Client: What surface does the binder cover on this PadR family transcriptional regulator from Bryobacteraceae?

The target sequence is: MAAPPKPVDILQGTLNMMILQILLPGKANGYEIAKLIEQRSDELLQVDHGSLYPALRRLESKQLIKAEYEVSPTNRRARYYSLTPAGRKQVALEHSRWQTLVHAITRVMRPA

The starting minibinder is: SENFGKMLKEIKARFKRLAKKGPPTPEEFRKLIKALRDLRIMIHDYEPSPEDRKIMAQAKKFKKKLKKEAAKV

The predicted pose of the binder on its target:
Amino acid sequence: MAAPPKPVDILQGTLNMMILQILLPGKANGYEIAKLIEQRSDELLQVDHGSLYPALRRLESKQLIKAEYEVSPTNRRARYYSLTPAGRKQVALEHSRWQTLVHAITRVMRPA
Amino acid sequence: SENFGKMLKEIKARFKRLAKKGPPTPEEFRKLIKALRDLRIMIHDYEPSPEDRKIMAQAKKFKKKLKKEAAKV
């Protein structure tokens, strides 16, 4: 039986593009975003508060996502995030940039 | 309700039960640490309150404790 894979560190700068990708189908709160990143990466990535919240704040300040509030059953406001039109456009740009970076690094890592 | 204090207490109680049988396994530590991480993210999804800030800090402290305990196993 294979051992469960060990989590790897999220590469700096990649969390933003994953958040944007996760939000393509619709709005989600921070917990849902974190769970989907973890699930879709087969638990190889771990998302915590210290990285997730600053990333969401930065995306919001760049107007790539927006926060909307819904009243929970306990009458508390819960924050949900959705893509703006700029955010939807940014997903493709981030994916292209990532593919270029992967290609470049792969060439460096090839044996001489 | 989102009773985050109760959720934290339940996570702590789970650790105590597991620890009575000897040190928790690496997998059991991982699950406890994940539960604390998830709790902190859930708290952040709501409007901040003084109570929520206290629970957030307590969860952070307990997570650090569990990571130190896990390193000994």
């Amino acid at each position: 039986m294979a051992a469960p894979p060990k989590p790897v560190d999220i590469l700096q700068g990649t969390l933003n593009m994953m958040i944007l990708q996760i939000l393509l189908p619709g709005k989600a709160n921070g917990y849902e975003i974190a769970k989907l990143i973890e699930q879709r990466s087969d638990e190889l990535l771990q998302v915590d508060h210290g990285s997730l919240y600053p990333a969401l704040r930065r995306l919001e300040s760049k107007q790539l996502i927006k926060a909307e509030y819904e009243v929970s059953p306990t009458n508390r406001r819960a924050r949900y995030y959705s893509l703006t039109p700029a955010g939807r456009k940014q997903v493709a740009l981030e994916h292209s940039r990532w593919q270029t970076l992967v290609h470049a690094i792969t060439r460096v890592m090839r044996p001489a | 309700s989102e009773n985050f204090g109760k959720m934290l207490k339940e996570i702590k109680a789970r650790f105590k039960r597991l620890a009575k049988k000897g040190p928790p396994t690496p997998e059991e530590f991982r699950k406890l640490i994940k539960a604390l991480r998830d709790l902190r993210i859930m708290i952040h999804d709501y409007e901040p309150s003084p109570e929520d800030r206290k629970i957030m800090a307590q969860a952070k402290k307990f997570k650090k404790k569990l990571k130190k305990e896990a390193a000994k196993v």

Consultant: It covers a helical patch around target Y31, H49 and Y53, and neighbouring strands including R76 to R79. The binder's second helix lies on the patch, and the loop after it follows a strand. All structures and binding outcomes here are a model's predictions, not measurements.

Client: In the first trial, how would binding shift if the binder took on E10K?

Consultant: It is predicted to stay about the same. This first-helix position makes no steady target contact with either charge. The starting design remains the working design.

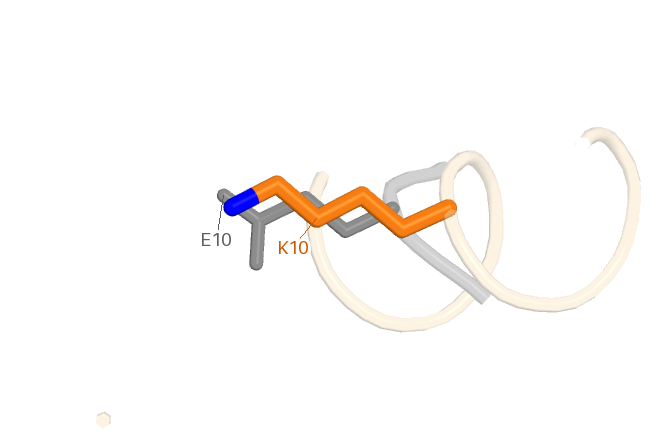
E10K has no target residue close enough to draw; close-ups show old side chains gray, new ones orange and target residues blue. In every panel, a dashed line is a polar contact in that particular model; the text counts only contacts that most of the models share.

Client: Does D52E hurt binding?

Consultant: Yes, predicted binding falls sharply. D52, in the binder's third helix, forms a salt bridge with target R76. Glutamate keeps the charge but reaches farther, and the model can no longer place the binder reliably. Length may matter here, so D52 stays.

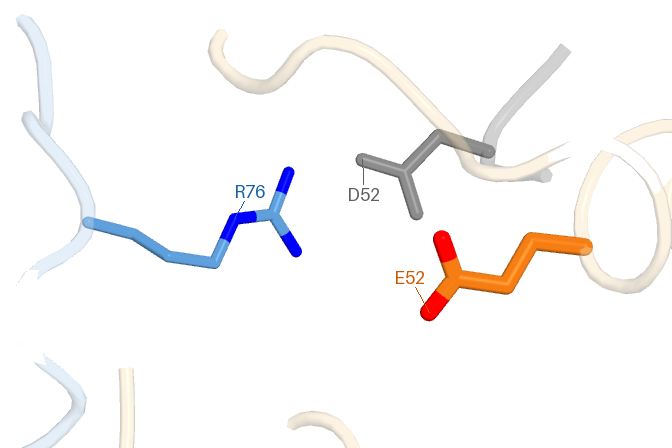
D52E, overlaid on the earlier pose, beside target R76.

Client: Does R40Y cost us anything?

Consultant: No, predicted binding holds. Arginine and tyrosine both rest against target H49 from the second helix, and binder Y46 picks up target R77. With no clear gain, R40 stays.

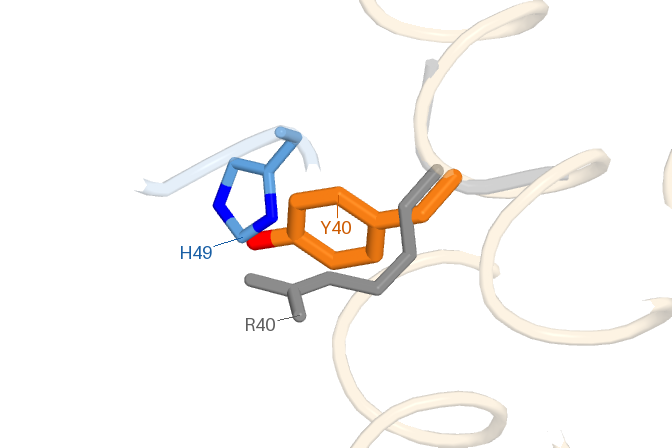
R40Y beside target H49.

Client: How would binding shift with Y46W?

Consultant: It would likely weaken greatly. The binder's loop tyrosine lies against target R76 and A78, whereas the tryptophan variant has no dependable placement. The larger ring may not fit along the strand, and we keep Y46.

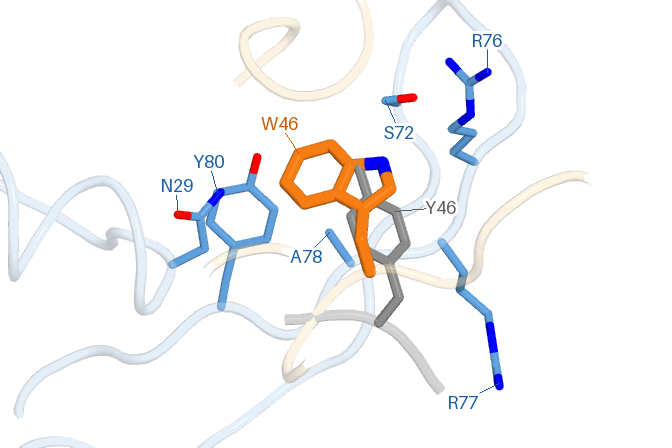
Y46W with target S72, R76, R77 and A78.

Client: Does K34H hurt?

Consultant: No, computed binding is essentially unchanged. Second-helix K34 forms a salt bridge with target E38 but sits near the like-charged target K35. Histidine hydrogen-bonds to E38 and touches target Q46. Losing both an attraction and a repulsion may even out, and K34 stays.

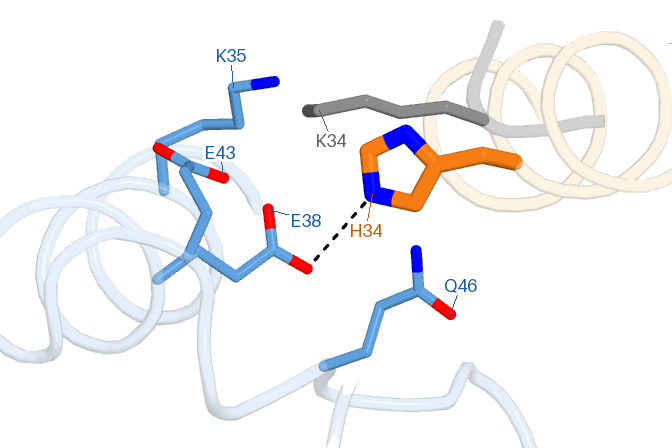
K34H with target K35, E38 and Q46.

Client: Does E2Y+D45E+D52P cost us anything?

Consultant: Yes, the predicted loss is large, and the binding mode becomes uncertain. Binder E2 normally hydrogen-bonds to target T74, while loop residue D45 bonds to the backbone of target G30, Y31 and R79. Proline at 52 removes the charge facing target R76 and may strain the helix. Blame cannot be divided, and none is kept.

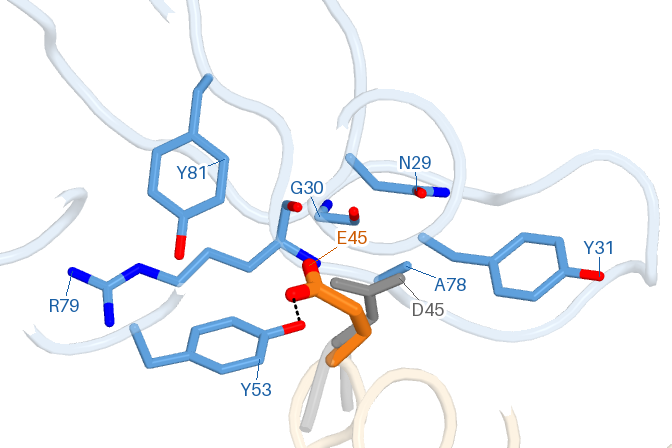
D45E with target G30, Y31, Y53 and R79.

Client: How would binding shift with I41E+D45A+D52E?

Consultant: It would likely weaken greatly, with no trustworthy arrangement emerging. Second-helix I41 nestles among target G30, Y31, D48, H49 and L52, where burying a charge should be costly. Alanine lacks D45's hydrogen-bonding side chain. But D52E alone is already very damaging, so the other mutations cannot be judged. We discard the set.

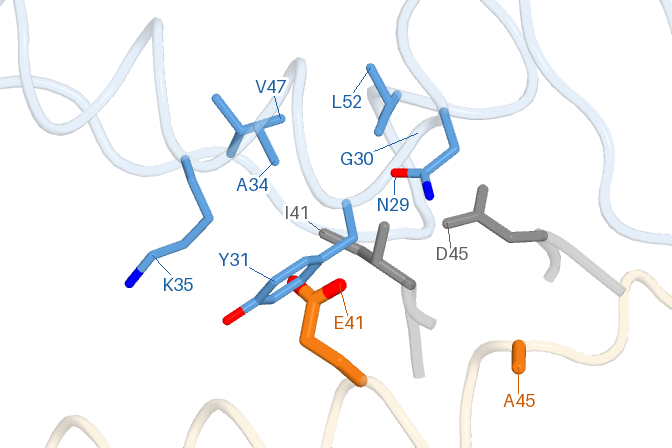
D45A and I41E, overlaid on the earlier pose, with target G30, Y31 and L52.

Client: Does H44V hurt?

Consultant: Yes, predicted binding drops steeply. H44 ends the binder's second helix, lying against target H49 and Y53 while its backbone hydrogen-bonds to target R79. The valine variant cannot be positioned with confidence. A short, branched side chain probably cannot replace the ring, so H44 stays.

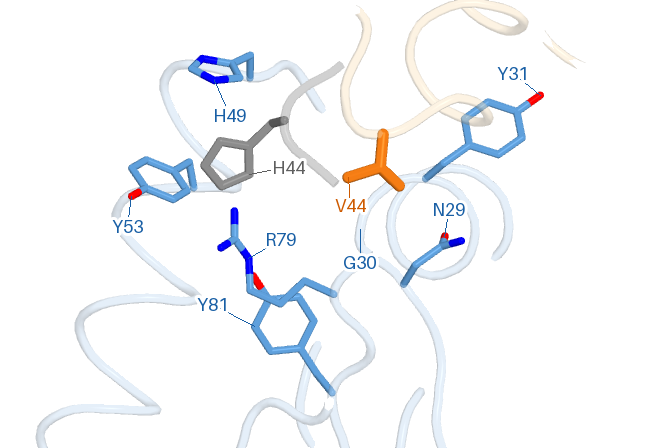
H44V, overlaid on the earlier pose, with target H49, Y53 and R79.

Client: Does E2A+R40Y+M42R cost us anything?

Consultant: Yes, predicted binding is weaker and the placement doubtful. Alanine cannot make E2's hydrogen bond to target T74, and arginine puts a charge where second-helix M42 touches target Y31. R40Y alone is tolerated in this design, which points to the other mutations or the combination. None carries forward.

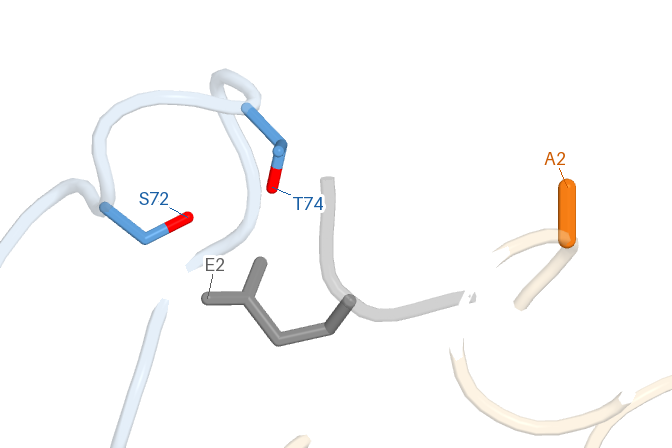
E2A, overlaid on the earlier pose, with target S72 and T74.

Client: How would binding shift with K16R+R37N+Y46H?

Consultant: It would probably strengthen. First-helix position 16 has no steady target contact either way. In the second helix, N37 gives up arginine's salt bridge to target E38 but hydrogen-bonds to the backbone of target H49 as well as V47. Binder H46 keeps tyrosine's packing and adds hydrogen bonds to target S72 and T74. Binder K63 also gains a salt bridge with target D48.

The shorter side chains may seat better, though no mutation can be credited alone. This becomes the working design.

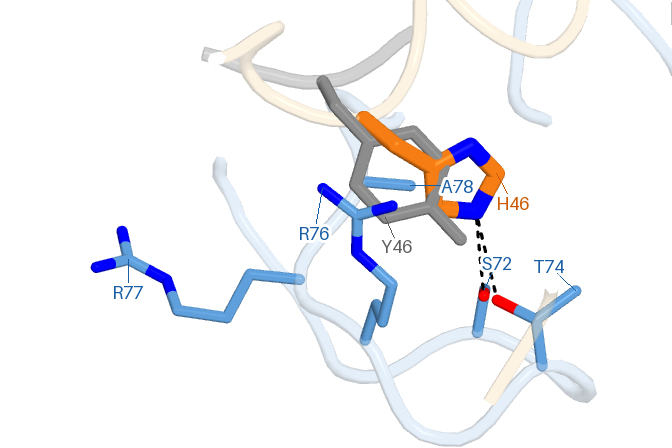
Y46H with target S72, T74, R76 and A78.

Client: Does R30Q+R40D+K63R hurt?

Consultant: Yes, predicted binding declines. Second-helix R30 only grazes target K6 and P7, and glutamine settles against P7. D40 still touches target H49 but lacks the hydrogen bond R40 makes there in the working design, and binder H44 loses its own bond to H49. Third-helix R63 merely brushes target D48. The lost bonds to H49 may matter, but the causes are entangled. We keep none of these.

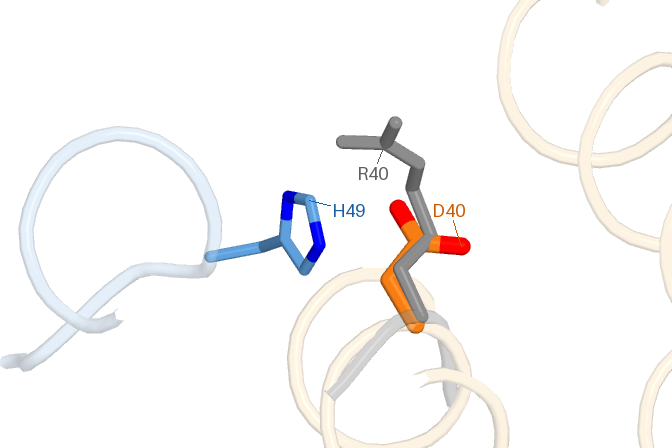
R40D beside target H49.

Client: Does K63M cost us anything?

Consultant: No, it gains predicted binding. The salt bridge to target D48 disappears, and methionine makes no steady target contact. Meanwhile, binder E47 regains a backbone-to-backbone hydrogen bond with target R77. Perhaps the loop settles better, though the contacts do not fully explain the gain. K63M joins the working design.

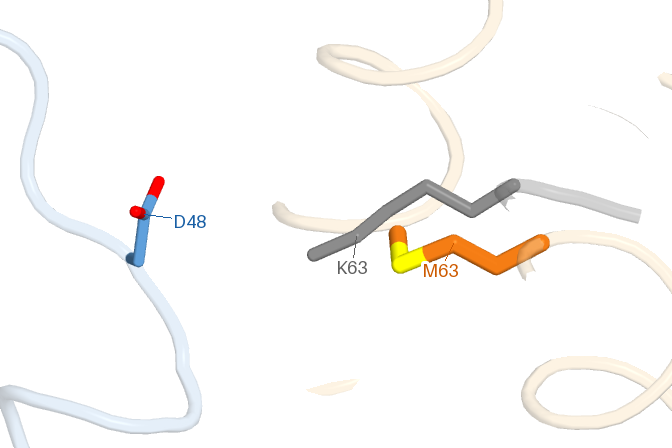
K63M beside target D48.

Client: How would binding shift with D52E on this working design?

Consultant: It would likely weaken greatly, as before. This time glutamate keeps the modelled salt bridge to target R76, so a contact count would miss the problem. Reaching that partner with a longer side chain may displace the binder. D52 stays.

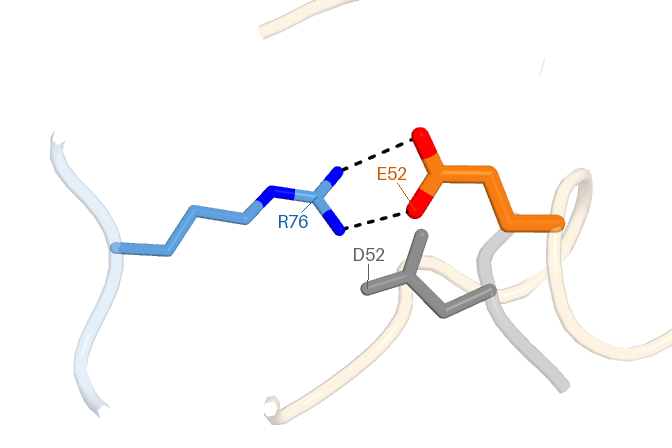
D52E beside target R76, with the earlier binder overlaid on the new pose.

Client: Does R40Y hurt in this setting?

Consultant: Yes, predicted binding falls sharply, unlike in the starting design. Tyrosine still lies against target H49, and binder N37 and M63 gain contacts there. However, binder H44 loses its packing and hydrogen bond with H49, and binder E47 loses its backbone pairing with target R77. The ring seems to disturb this version of the interface, so tolerance may depend on the surrounding residues. R40 stays.

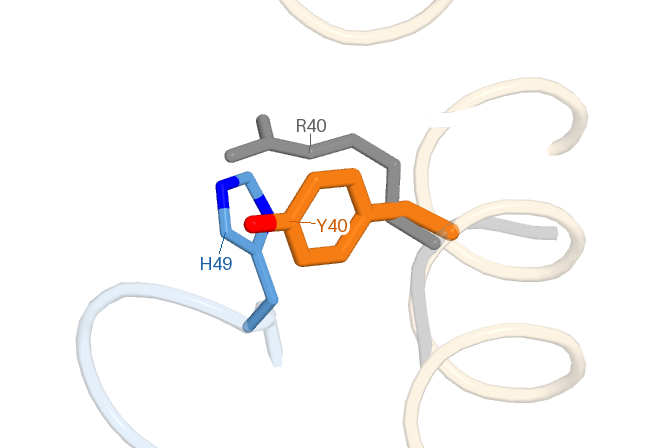
R40Y with target H49.

Client: Does N37Q+D38S+D45P cost us anything?

Consultant: Yes, a great deal of predicted binding is lost, along with any reliable placement. Glutamine lengthens the side chain that bonds to the backbone of target V47 and H49. Serine removes second-helix D38's salt bridge with target K35. Proline lacks both D45's carboxylate and the backbone NH available for pairing with target R79. Any of these could contribute, and all are dropped.

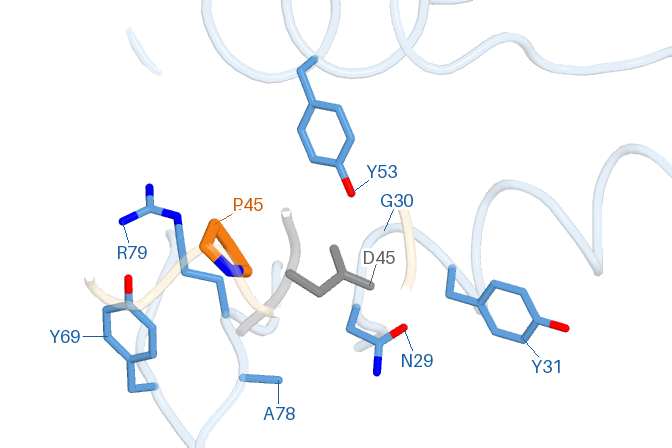
D45P, overlaid on the earlier pose, with target G30, Y31, Y53 and R79.

Client: How would binding shift with H46L?

Consultant: It would probably strengthen. Leucine gives up histidine's hydrogen bonds to target S72 and T74 and its contact with A78, but still rests on R76. Neighbouring binder D45 loosens its hold on target N29, G30 and Y31, packs against Y53 and R79, and hydrogen-bonds to Y81. A compact nonpolar side chain may let the loop reseat. H46L joins the working design.

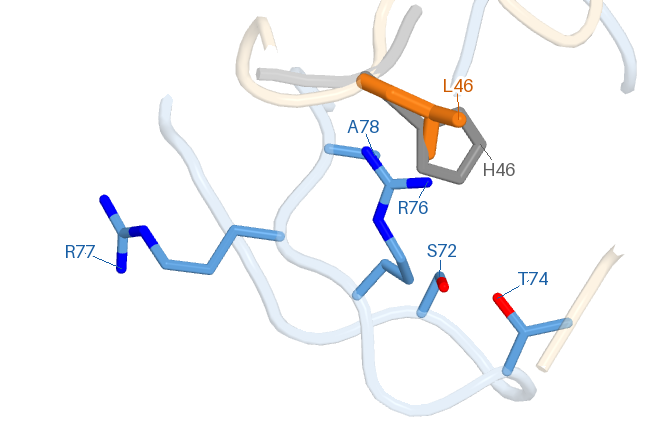
H46L with target S72, T74, R76 and A78.

Client: Which design comes out best overall?

Consultant: That one, carrying K16R+R37N+Y46L+K63M relative to the start. Its predicted binding is far better, and its interface is modelled with confidence.

Its sequence is: SENFGKMLKEIKARFRRLAKKGPPTPEEFRKLIKALNDLRIMIHDLEPSPEDRKIMAQAKKFMKKLKKEAAKV

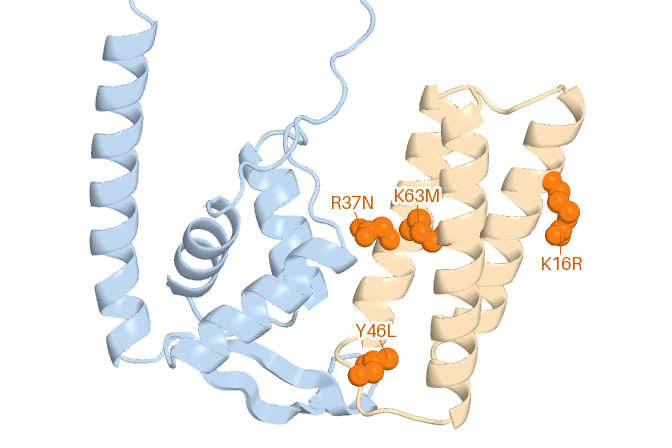
The final complex, with the target pale blue, the binder pale orange and side chains that differ from the start as orange spheres.

Client: What does this target want from a binder?

Consultant: On the helical patch, the predictions favor a nonpolar I41 against target Y31, H49, L52 and Y53, with H44's ring beside H49 and Y53 and R40 on H49. A short polar N37 reaches the target's backbone. Along the strand, they favor a small acidic D45 bonding to target G30, Y53 and Y81, leucine at 46 on target R76, and E47 pairing with target R77 by backbone and charge. The preferences at binder 37, 41 and 45 rest on contacts and combined mutations, so they are less certain.

Target R76 is best met by aspartate at binder 52, while methionine does better than a salt-bridging lysine at 63. The predictions argue against glutamate at 52, tryptophan at 46, valine at 44 and, once the interface is refined, tyrosine at 40. Overall, they favor side chains sized to let the helix and loop seat together, even at the price of a salt bridge or hydrogen bond.